Mutating a minibinder against a bacterial ABM domain-containing protein

The target was a bacterial ABM domain-containing protein: MILELARIDIKESTNAEFEAALEKAKGVISQAKGFQKISVKKCIEQANRYILLIEWDTLEDHTIGFRESELFKEWRALIGPFFLEPPLVQHYI

The starting minibinder had this sequence: SPEEEGLAEVRRRYGGTPAMRRFERAMERYLRRHLRELAASEDLASHMVQIVAFIFEQYLGEAPTKAQAKGLARLYRRRLRELVEEAAR

Computed backbone of the complex, before any changes:
């Protein structure tokens, strides 16, 4: 099991729209090979900051399998328009 | 190499334009802001392609081709190494 941590800063005043888009995006990523679980946390101190915690069977399931998939294009199309900048992504064991 | 051809195409099509200069500045800011996290990335090559593609589309209004994104990503991975070395002095 590998934990992906993604810190996302979104455009000001788009929280509700982002959260609705993210609910749809959860349905997309859940179809990915090796996907286990996704949790979303909103930062208390910075209203436009979120953390995604995503569990994968292997690192390669995320970094190659998902990122090269049509599911990833769909995922990015749903939530990418809200990002202020590309999210930083790190992985944990 | 496709990466060299992709980068040459970017320079030919966008070189010297105000939009390209804004893209370049945005990439520099992003690398400096996230220097430590990027330097430690397990899959920097793939990660840099995604970063480049995002910021390129943001400033140039269109997605880069795969070759363009890979060529730029190679350039900015080299730039990242330079910044890490500067920070270590």
């Amino acid at each position: 099991m590998i934990l992906e941590l993604a810190r996302i800063d979104i455009k000001e005043s788009t929280n509700a729209e982002f959260e609705a888009a993210l609910e749809k995006a959860k349905g997309v990523i859940s179809q990915a090979k090796g996907f286990q679980k996704i949790s979303v946390k909103k930062c208390i101190e910075q209203a436009n900051r979120y953390i995604l915690l995503i569990e994968w069977d292997t690192l390669e399931d995320h970094t190659i399998g998902f990122r090269e998939s049509e599911l990833f294009k769909e995922w990015r199309a749903l939530i990418g328009p809200f990002f202020l900048e590309p999210p930083l992504v790190q992985h944990y064991i | 190499s496709p990466e060299e051809e992709g980068l040459a195409e970017v320079r030919r099509r966008y070189g010297g334009t105000p939009a390209m200069r804004r893209f370049e500045r945005a990439m520099e800011r992003y690398l400096r802001r996230h220097l430590r996290e990027l330097a430690a990335s397990e899959d920097l090559a793939s990660h840099m392609v995604q970063i480049v593609a995002f910021i390129f589309e943001q400033y140039l209004g269109e997605a880069p081709t795969k070759a363009q994104a890979k060529g730029l990503a190679r350039l900015y991975r080299r730039r990242l190494r330079e910044l890490v070395e500067e920070a270590a002095r």

All structures and binding outcomes described here were predicted by computer, and none was measured.

The first candidate carried H47E, and it seemed from the prediction to bind less strongly than the starting design, which remained the reference for comparison. His47, in the binder's third helix, had rested against the target's Val89. With glutamate there, the binder could not be placed reliably on the target, so there were no new contacts to explain the loss.

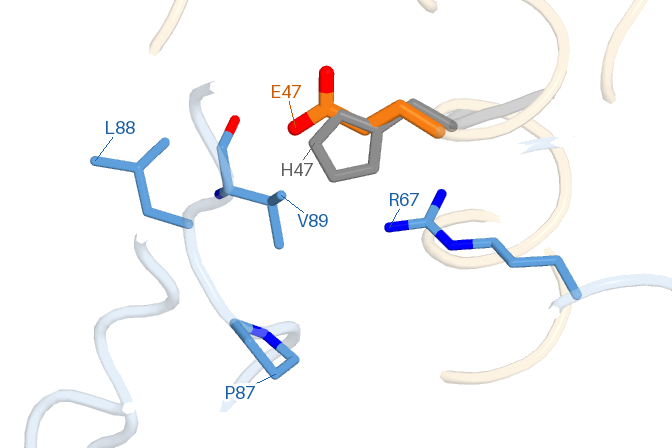
H47E beside target residues Arg67, Pro87, Leu88 and Val89, with the old side chain in gray, the new one in orange and the target's residues in blue. Throughout, dashed lines are the polar contacts of just the one model drawn; the text counts only contacts that most of the models share.

Once F54W was made, the predicted interaction with the target was strengthened. Phe54, further along the binder's third helix, had lain against the target's Phe83, Glu85 and Pro86. Tryptophan kept these loop contacts, added the target's Leu84 and hydrogen bonded to the backbone of its Gly80. The larger ring and its NH donor, which phenylalanine lacks, probably explained the gain. The binder's Ser46 also picked up a hydrogen bond to the backbone of target Thr63. This candidate became the reference.

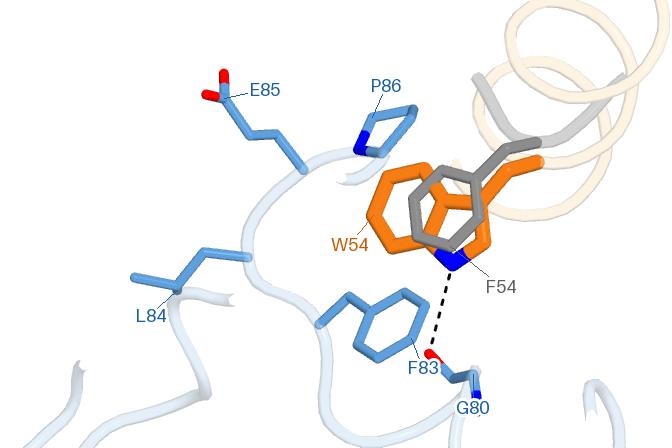
F54W beside the target's Gly80 and its loop from Phe83 to Pro86.

When introduced into this Trp54 binder, H47E had essentially no effect on predicted binding. His47 had touched the target's Leu88 and Val89 and hydrogen bonded to the backbone of its Pro87. Glutamate bonded to the Val89 backbone instead, while the binder's Ser46 lost its bond to target Thr63. The new bond may have offset the losses, but the mutation was not kept.

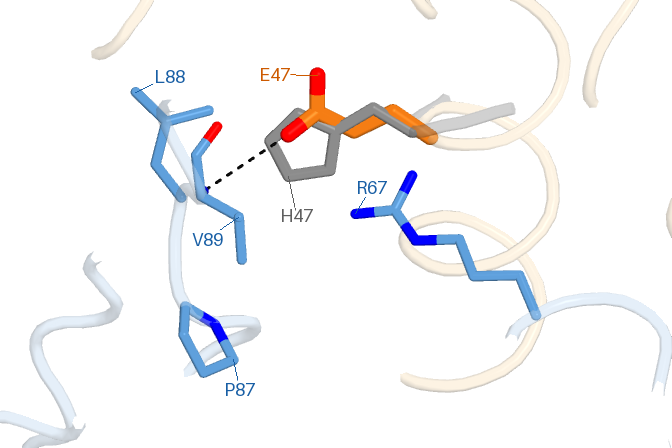
H47E with target residues Arg67, Pro87, Leu88 and Val89.

The S46T candidate appeared in the model to bind more strongly than the reference. Ser46, in the binder's third helix, had hydrogen bonded to the target's Arg67 and the backbone of its Thr63. Threonine preserved both bonds and also nestled against both residues. Its extra methyl group likely filled space without costing the useful hydroxyl. S46T joined F54W in the reference.

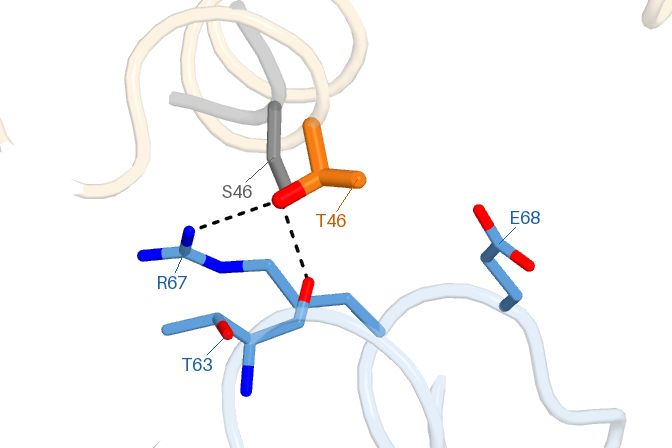
S46T beside target residues Thr63, Arg67 and Glu68.

Once R33E and Q58R were made together, the computed interaction was severely undermined. Arg33, in the binder's second helix, had formed a salt bridge with target Glu85, and the swap left like charges close together. Binder position 58 went from grazing the target's Lys11 to grazing its Phe83, and binder Glu57 gained a salt bridge with target Arg76. Repulsion may have contributed, but the pair did not isolate either mutation, and both were dropped.

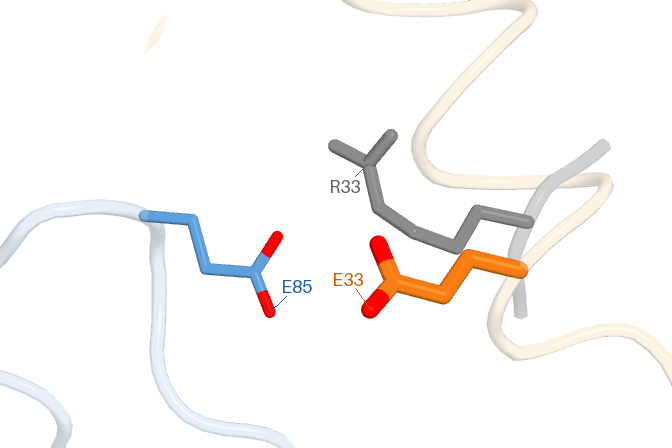
R33E next to the target's Glu85.

Introducing Q50W impaired predicted binding. Gln50, in the binder's third helix, had leaned on target Phe72. Tryptophan spread across the target's Arg67, Phe72, Arg76, Phe83, Pro86 and Pro87, but the binder's Thr46 lost its hydrogen bond to Arg67. Perhaps a bulky ring among these arginines disturbed polar interactions worth more than the added surface. The reference was unchanged.

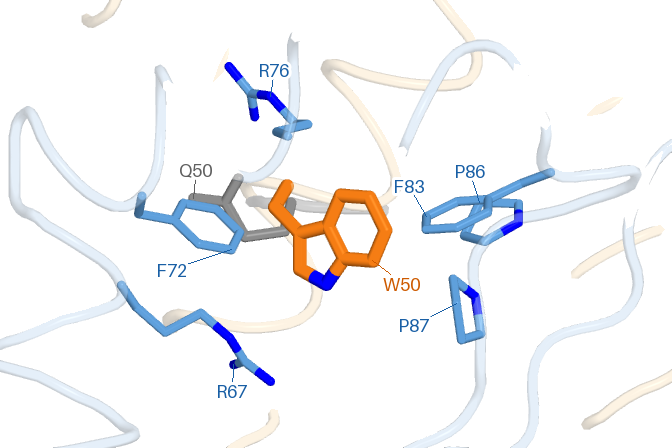
Q50W among target residues Arg67, Phe72, Arg76, Phe83, Pro86 and Pro87.

A candidate combining A40G and Q50D was predicted to bind more strongly than the reference. Binder position 40, in a loop, made no lasting contact with the target before or after. Asp50 stayed against target Phe72 and added a salt bridge with target Arg76, although the binder's Leu38 and His47 lost touch with target Leu88. The charge pairing was a plausible source of the gain, but an effect of glycine on the loop could not be excluded. Both mutations were carried forward.

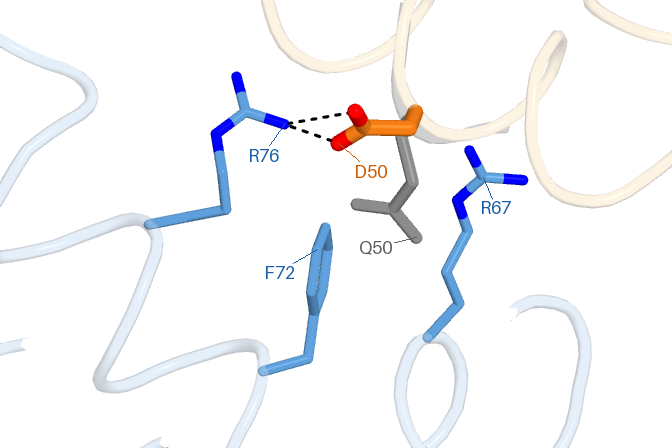
Q50D with target residues Arg67, Phe72 and Arg76.

Once H47E was made in this new reference, the modelled interaction was greatly weakened. His47 had been lying against the target's Arg67 and Val89, and the glutamate version gave no dependable bound structure. The same mutation had been tolerated earlier, so its cost apparently depended on the surrounding sequence. One possibility was that another negative charge sat poorly a helical turn from the binder's new Asp50. Histidine stayed.

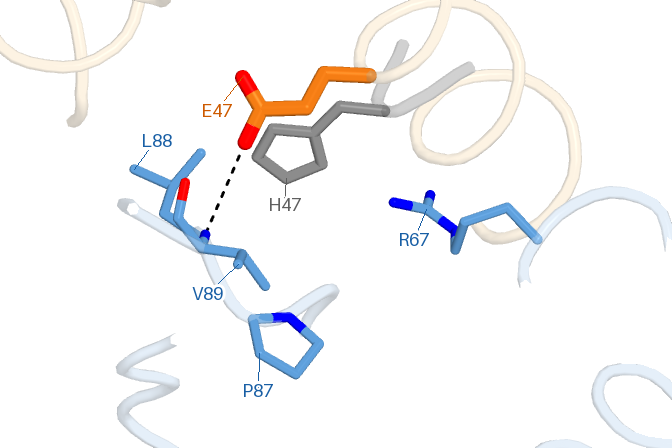
H47E near the target's Arg67 and its stretch from Pro87 to Val89.

When introduced into the reference, the reversion T46S impaired computed binding. Serine still hydrogen bonded to the target's Arg67 and Thr63 backbone, but it gave up threonine's close fit against target Arg67 and Glu68. The binder's His47 regained contacts with target Pro87 and Leu88, evidently without making up the difference. This again suggested that the methyl group mattered, and Thr46 was retained.

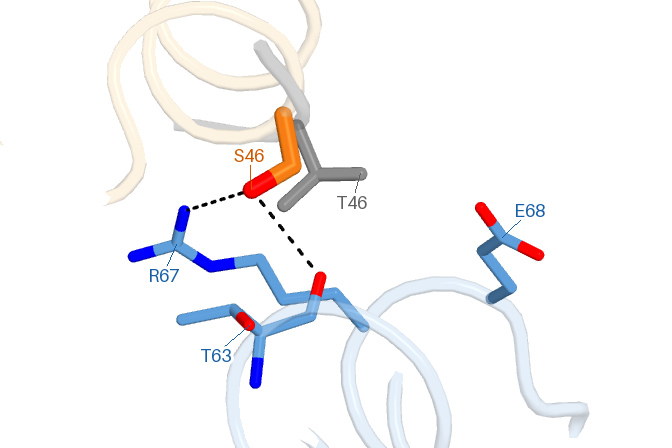
T46S beside target residues Thr63, Arg67 and Glu68.

The D50Y candidate seemed, by prediction, to bind far less strongly than the reference. Asp50 had touched target Phe72 and paired with target Arg76, whereas tyrosine yielded no trustworthy arrangement of the complex. Tyrosine cannot ordinarily supply that negative charge, and together with Q50W the result suggested that large aromatics suited this position poorly. Asp50 remained.

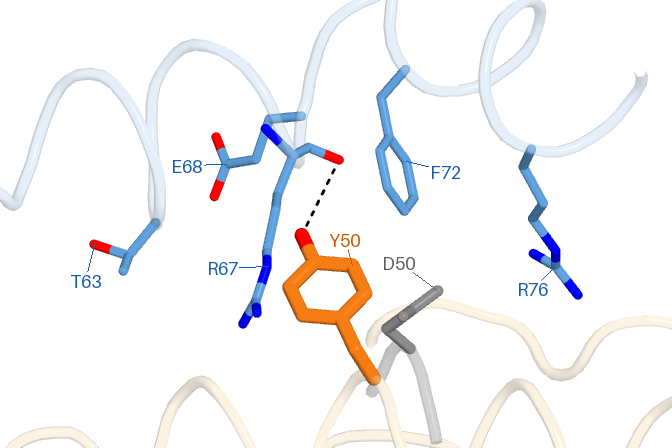
D50Y with target residues Thr63, Arg67, Glu68, Phe72 and Arg76.

With E37D and W54S both made, the predicted interaction was badly undermined. In the binder's second helix, Glu37 had only brushed target Gln90, while aspartate hydrogen bonded to it and settled against both it and target Leu88. The binder's Leu38 and His47 also returned to Leu88. Ser54, however, kept only target Pro86, losing tryptophan's contacts with Arg76, Phe83, Leu84 and Glu85 and its bond to Gly80. The missing ring looked the likelier cause, though this pair alone could not show it. Neither mutation was kept.

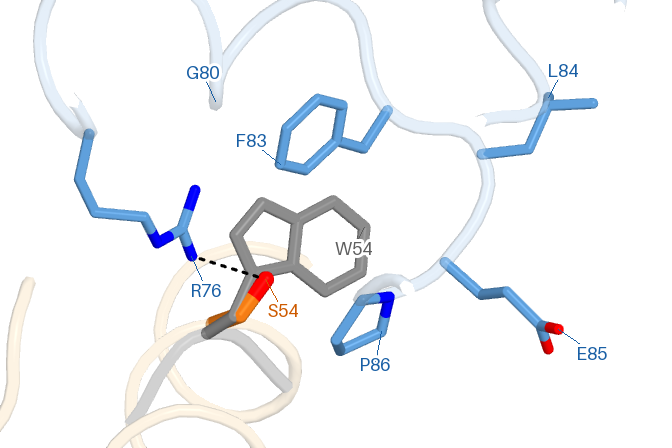
W54S beside the target's Arg76, Gly80 and loop from Phe83 to Pro86.

Introduced on its own, W54S sharply impaired modelled binding. Serine touched target Pro86 and hydrogen bonded to target Arg76, and binder Leu38 regained target Leu88, but the broad coverage of the loop and the bond to target Gly80 were gone. Replacing tryptophan was thus enough for a large loss, probably because serine was too small to span this surface. The reference kept Trp54.

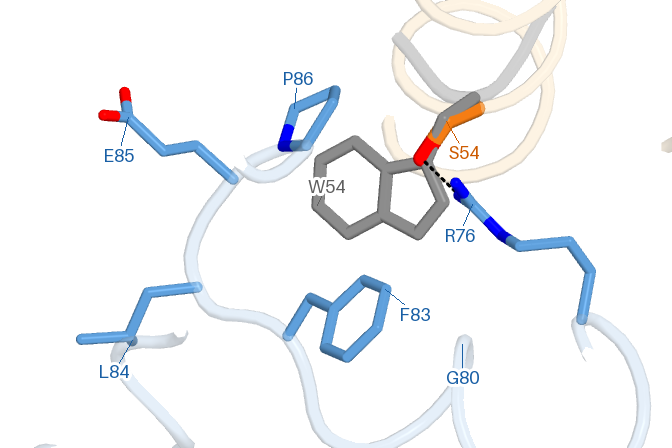
W54S with target residues Arg76, Gly80, Phe83, Leu84, Glu85 and Pro86.

The T46Y candidate appeared in the prediction to bind less strongly than the reference. Tyrosine lay against the target's Thr63 and Arg67 but made neither of threonine's hydrogen bonds, presumably because its hydroxyl sat too far from the helix. The binder's Asp50 also switched its salt bridge from target Arg76 to Arg67. This candidate was set aside.

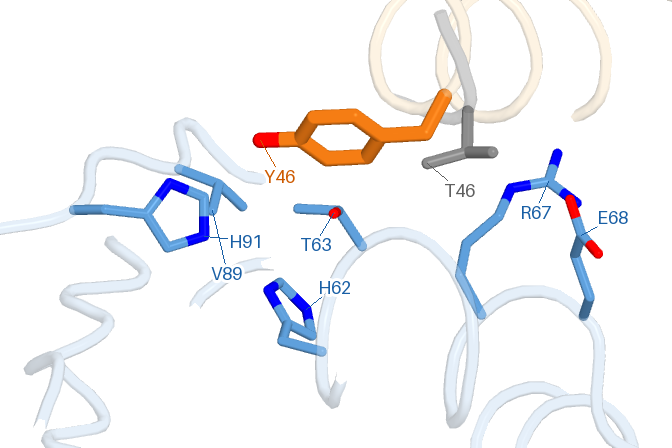
T46Y among target residues His62, Thr63, Arg67, Glu68, Val89 and His91.

Once Y30F and R33E were made, the computed interaction was preserved at about the level of the reference. Tyr30, in the binder's second helix, had rested on the target's Glu85 and Pro86 and hydrogen bonded to the Pro86 backbone. Phenylalanine lost that bond but kept the other contacts and reached target Leu88. Glu33 again replaced a salt bridge with a like charge near Glu85. Either that bridge was dispensable here or Phe30 compensated, and the contacts did not settle which. The reference stayed as it was.

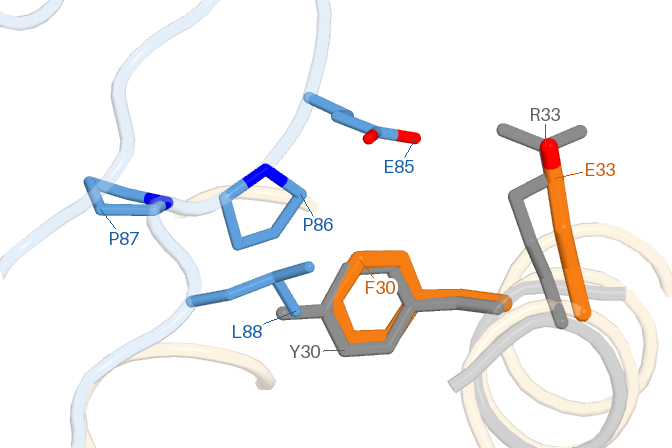
Y30F and R33E beside target residues Glu85, Pro86, Pro87 and Leu88.

When introduced together, G6A and W54F greatly impaired predicted binding. Position 6, in the binder's first helix, had no consistent target contact in either form. Phe54 still covered the target's loop from Phe83 to Pro86 but lost the Gly80 bond and the Arg76 contact. Elsewhere, binder Thr46 lost its bond to target Thr63, and binder Asp50 left the target's Phe72 and Arg76 for its Arg67. The result fitted the earlier advantage of tryptophan, although G6A may have contributed. Both were discarded.

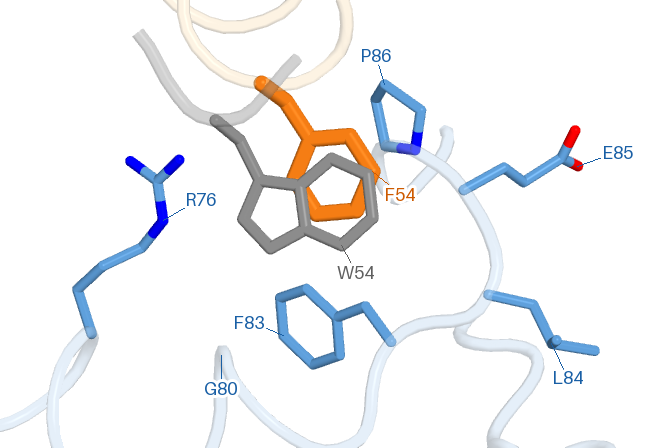
W54F beside the target's Arg76, Gly80 and loop from Phe83 to Pro86.

The candidate with I55T and Q58R was computed to bind more strongly than the reference. In the binder's third helix, Ile55 had pressed against target Pro86, which threonine only skimmed. Arg58 lightly touched the target's Phe83 and Leu84, where glutamine had made no stable contact. A backbone hydrogen bond also appeared between binder Glu37 and target Gln90. These modest changes did not clearly explain the gain, and neither mutation could be credited alone. Both entered the reference.

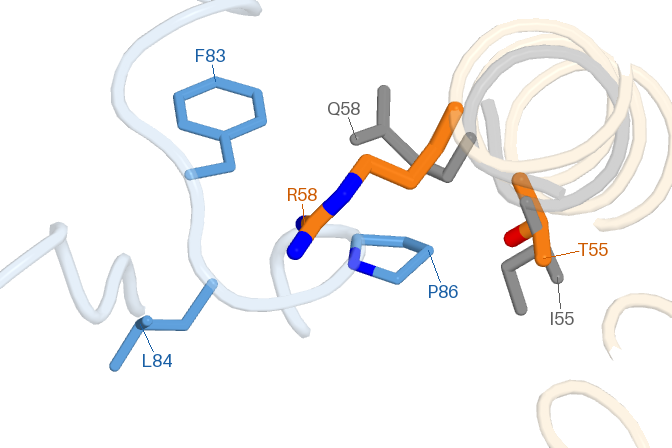
I55T and Q58R with target residues Phe83, Leu84 and Pro86.

Once Y30E and R58H were made, the predicted interaction was severely weakened. The binder's Tyr30 had lain across the target's Glu85, Pro86 and Leu88 and bonded to the backbones of its Pro86 and Pro87, while Arg58 had only grazed the target. No reliable complex emerged for this candidate. Trading an aromatic ring for a negative charge near Glu85 was a plausible cause, but it could not be separated from R58H. Neither mutation was kept.

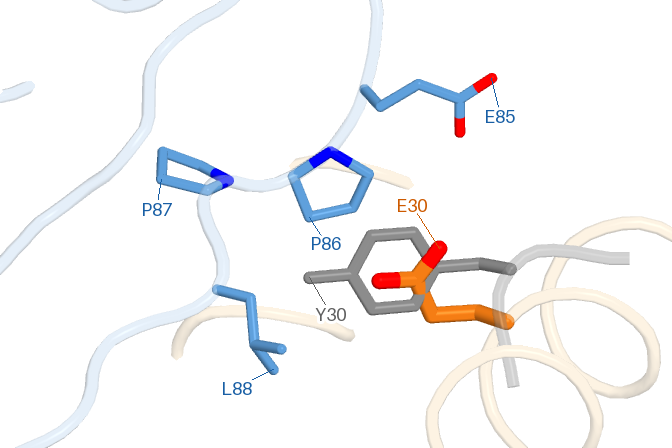
Y30E beside target residues Glu85, Pro86, Pro87 and Leu88.

The best design overall carried A40G, S46T, Q50D, F54W, I55T and Q58R, and it was predicted to bind far more strongly than the starting design, with a confidently modelled interface.

Its sequence was: SPEEEGLAEVRRRYGGTPAMRRFERAMERYLRRHLRELAGSEDLATHMVDIVAWTFERYLGEAPTKAQAKGLARLYRRRLRELVEEAAR

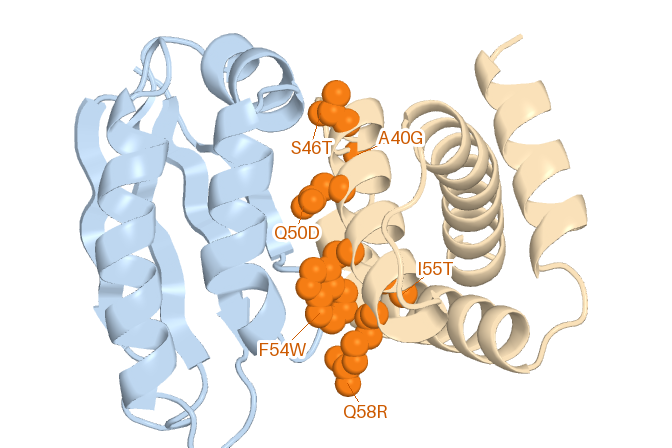
The whole final complex, with the target in pale blue, the binder in pale orange and the side chains that differ from the start as orange spheres.

Against this target, the predictions favored a binder whose third helix carried tryptophan at position 54, to cover the target's loop from Phe83 to Pro86 and bond to its Gly80. They preferred a small, branched hydroxyl side chain at 46, where threonine met the target's Thr63 and Arg67. Aspartate at 50, which arrived with Gly40, paired with target Arg76, while His47 and Ile51 rested on the target's Val89 and Pro86 respectively. Thr55 and Arg58 were favored as a pair, for unclear reasons.

On the binder's second helix, the predictions were consistent with keeping an aromatic ring at 30 against target Pro86. The binder's Arg33 and His34 engaged target Glu85, its Glu37 bonded to target Gln90, and its loop residue Asp43 paired with target Arg67, though none of these was tested alone. The predictions argued against shrinking Trp54, placing bulky aromatics at 46 or 50, and putting glutamate at 47, which was neutral at best, or probably at 30.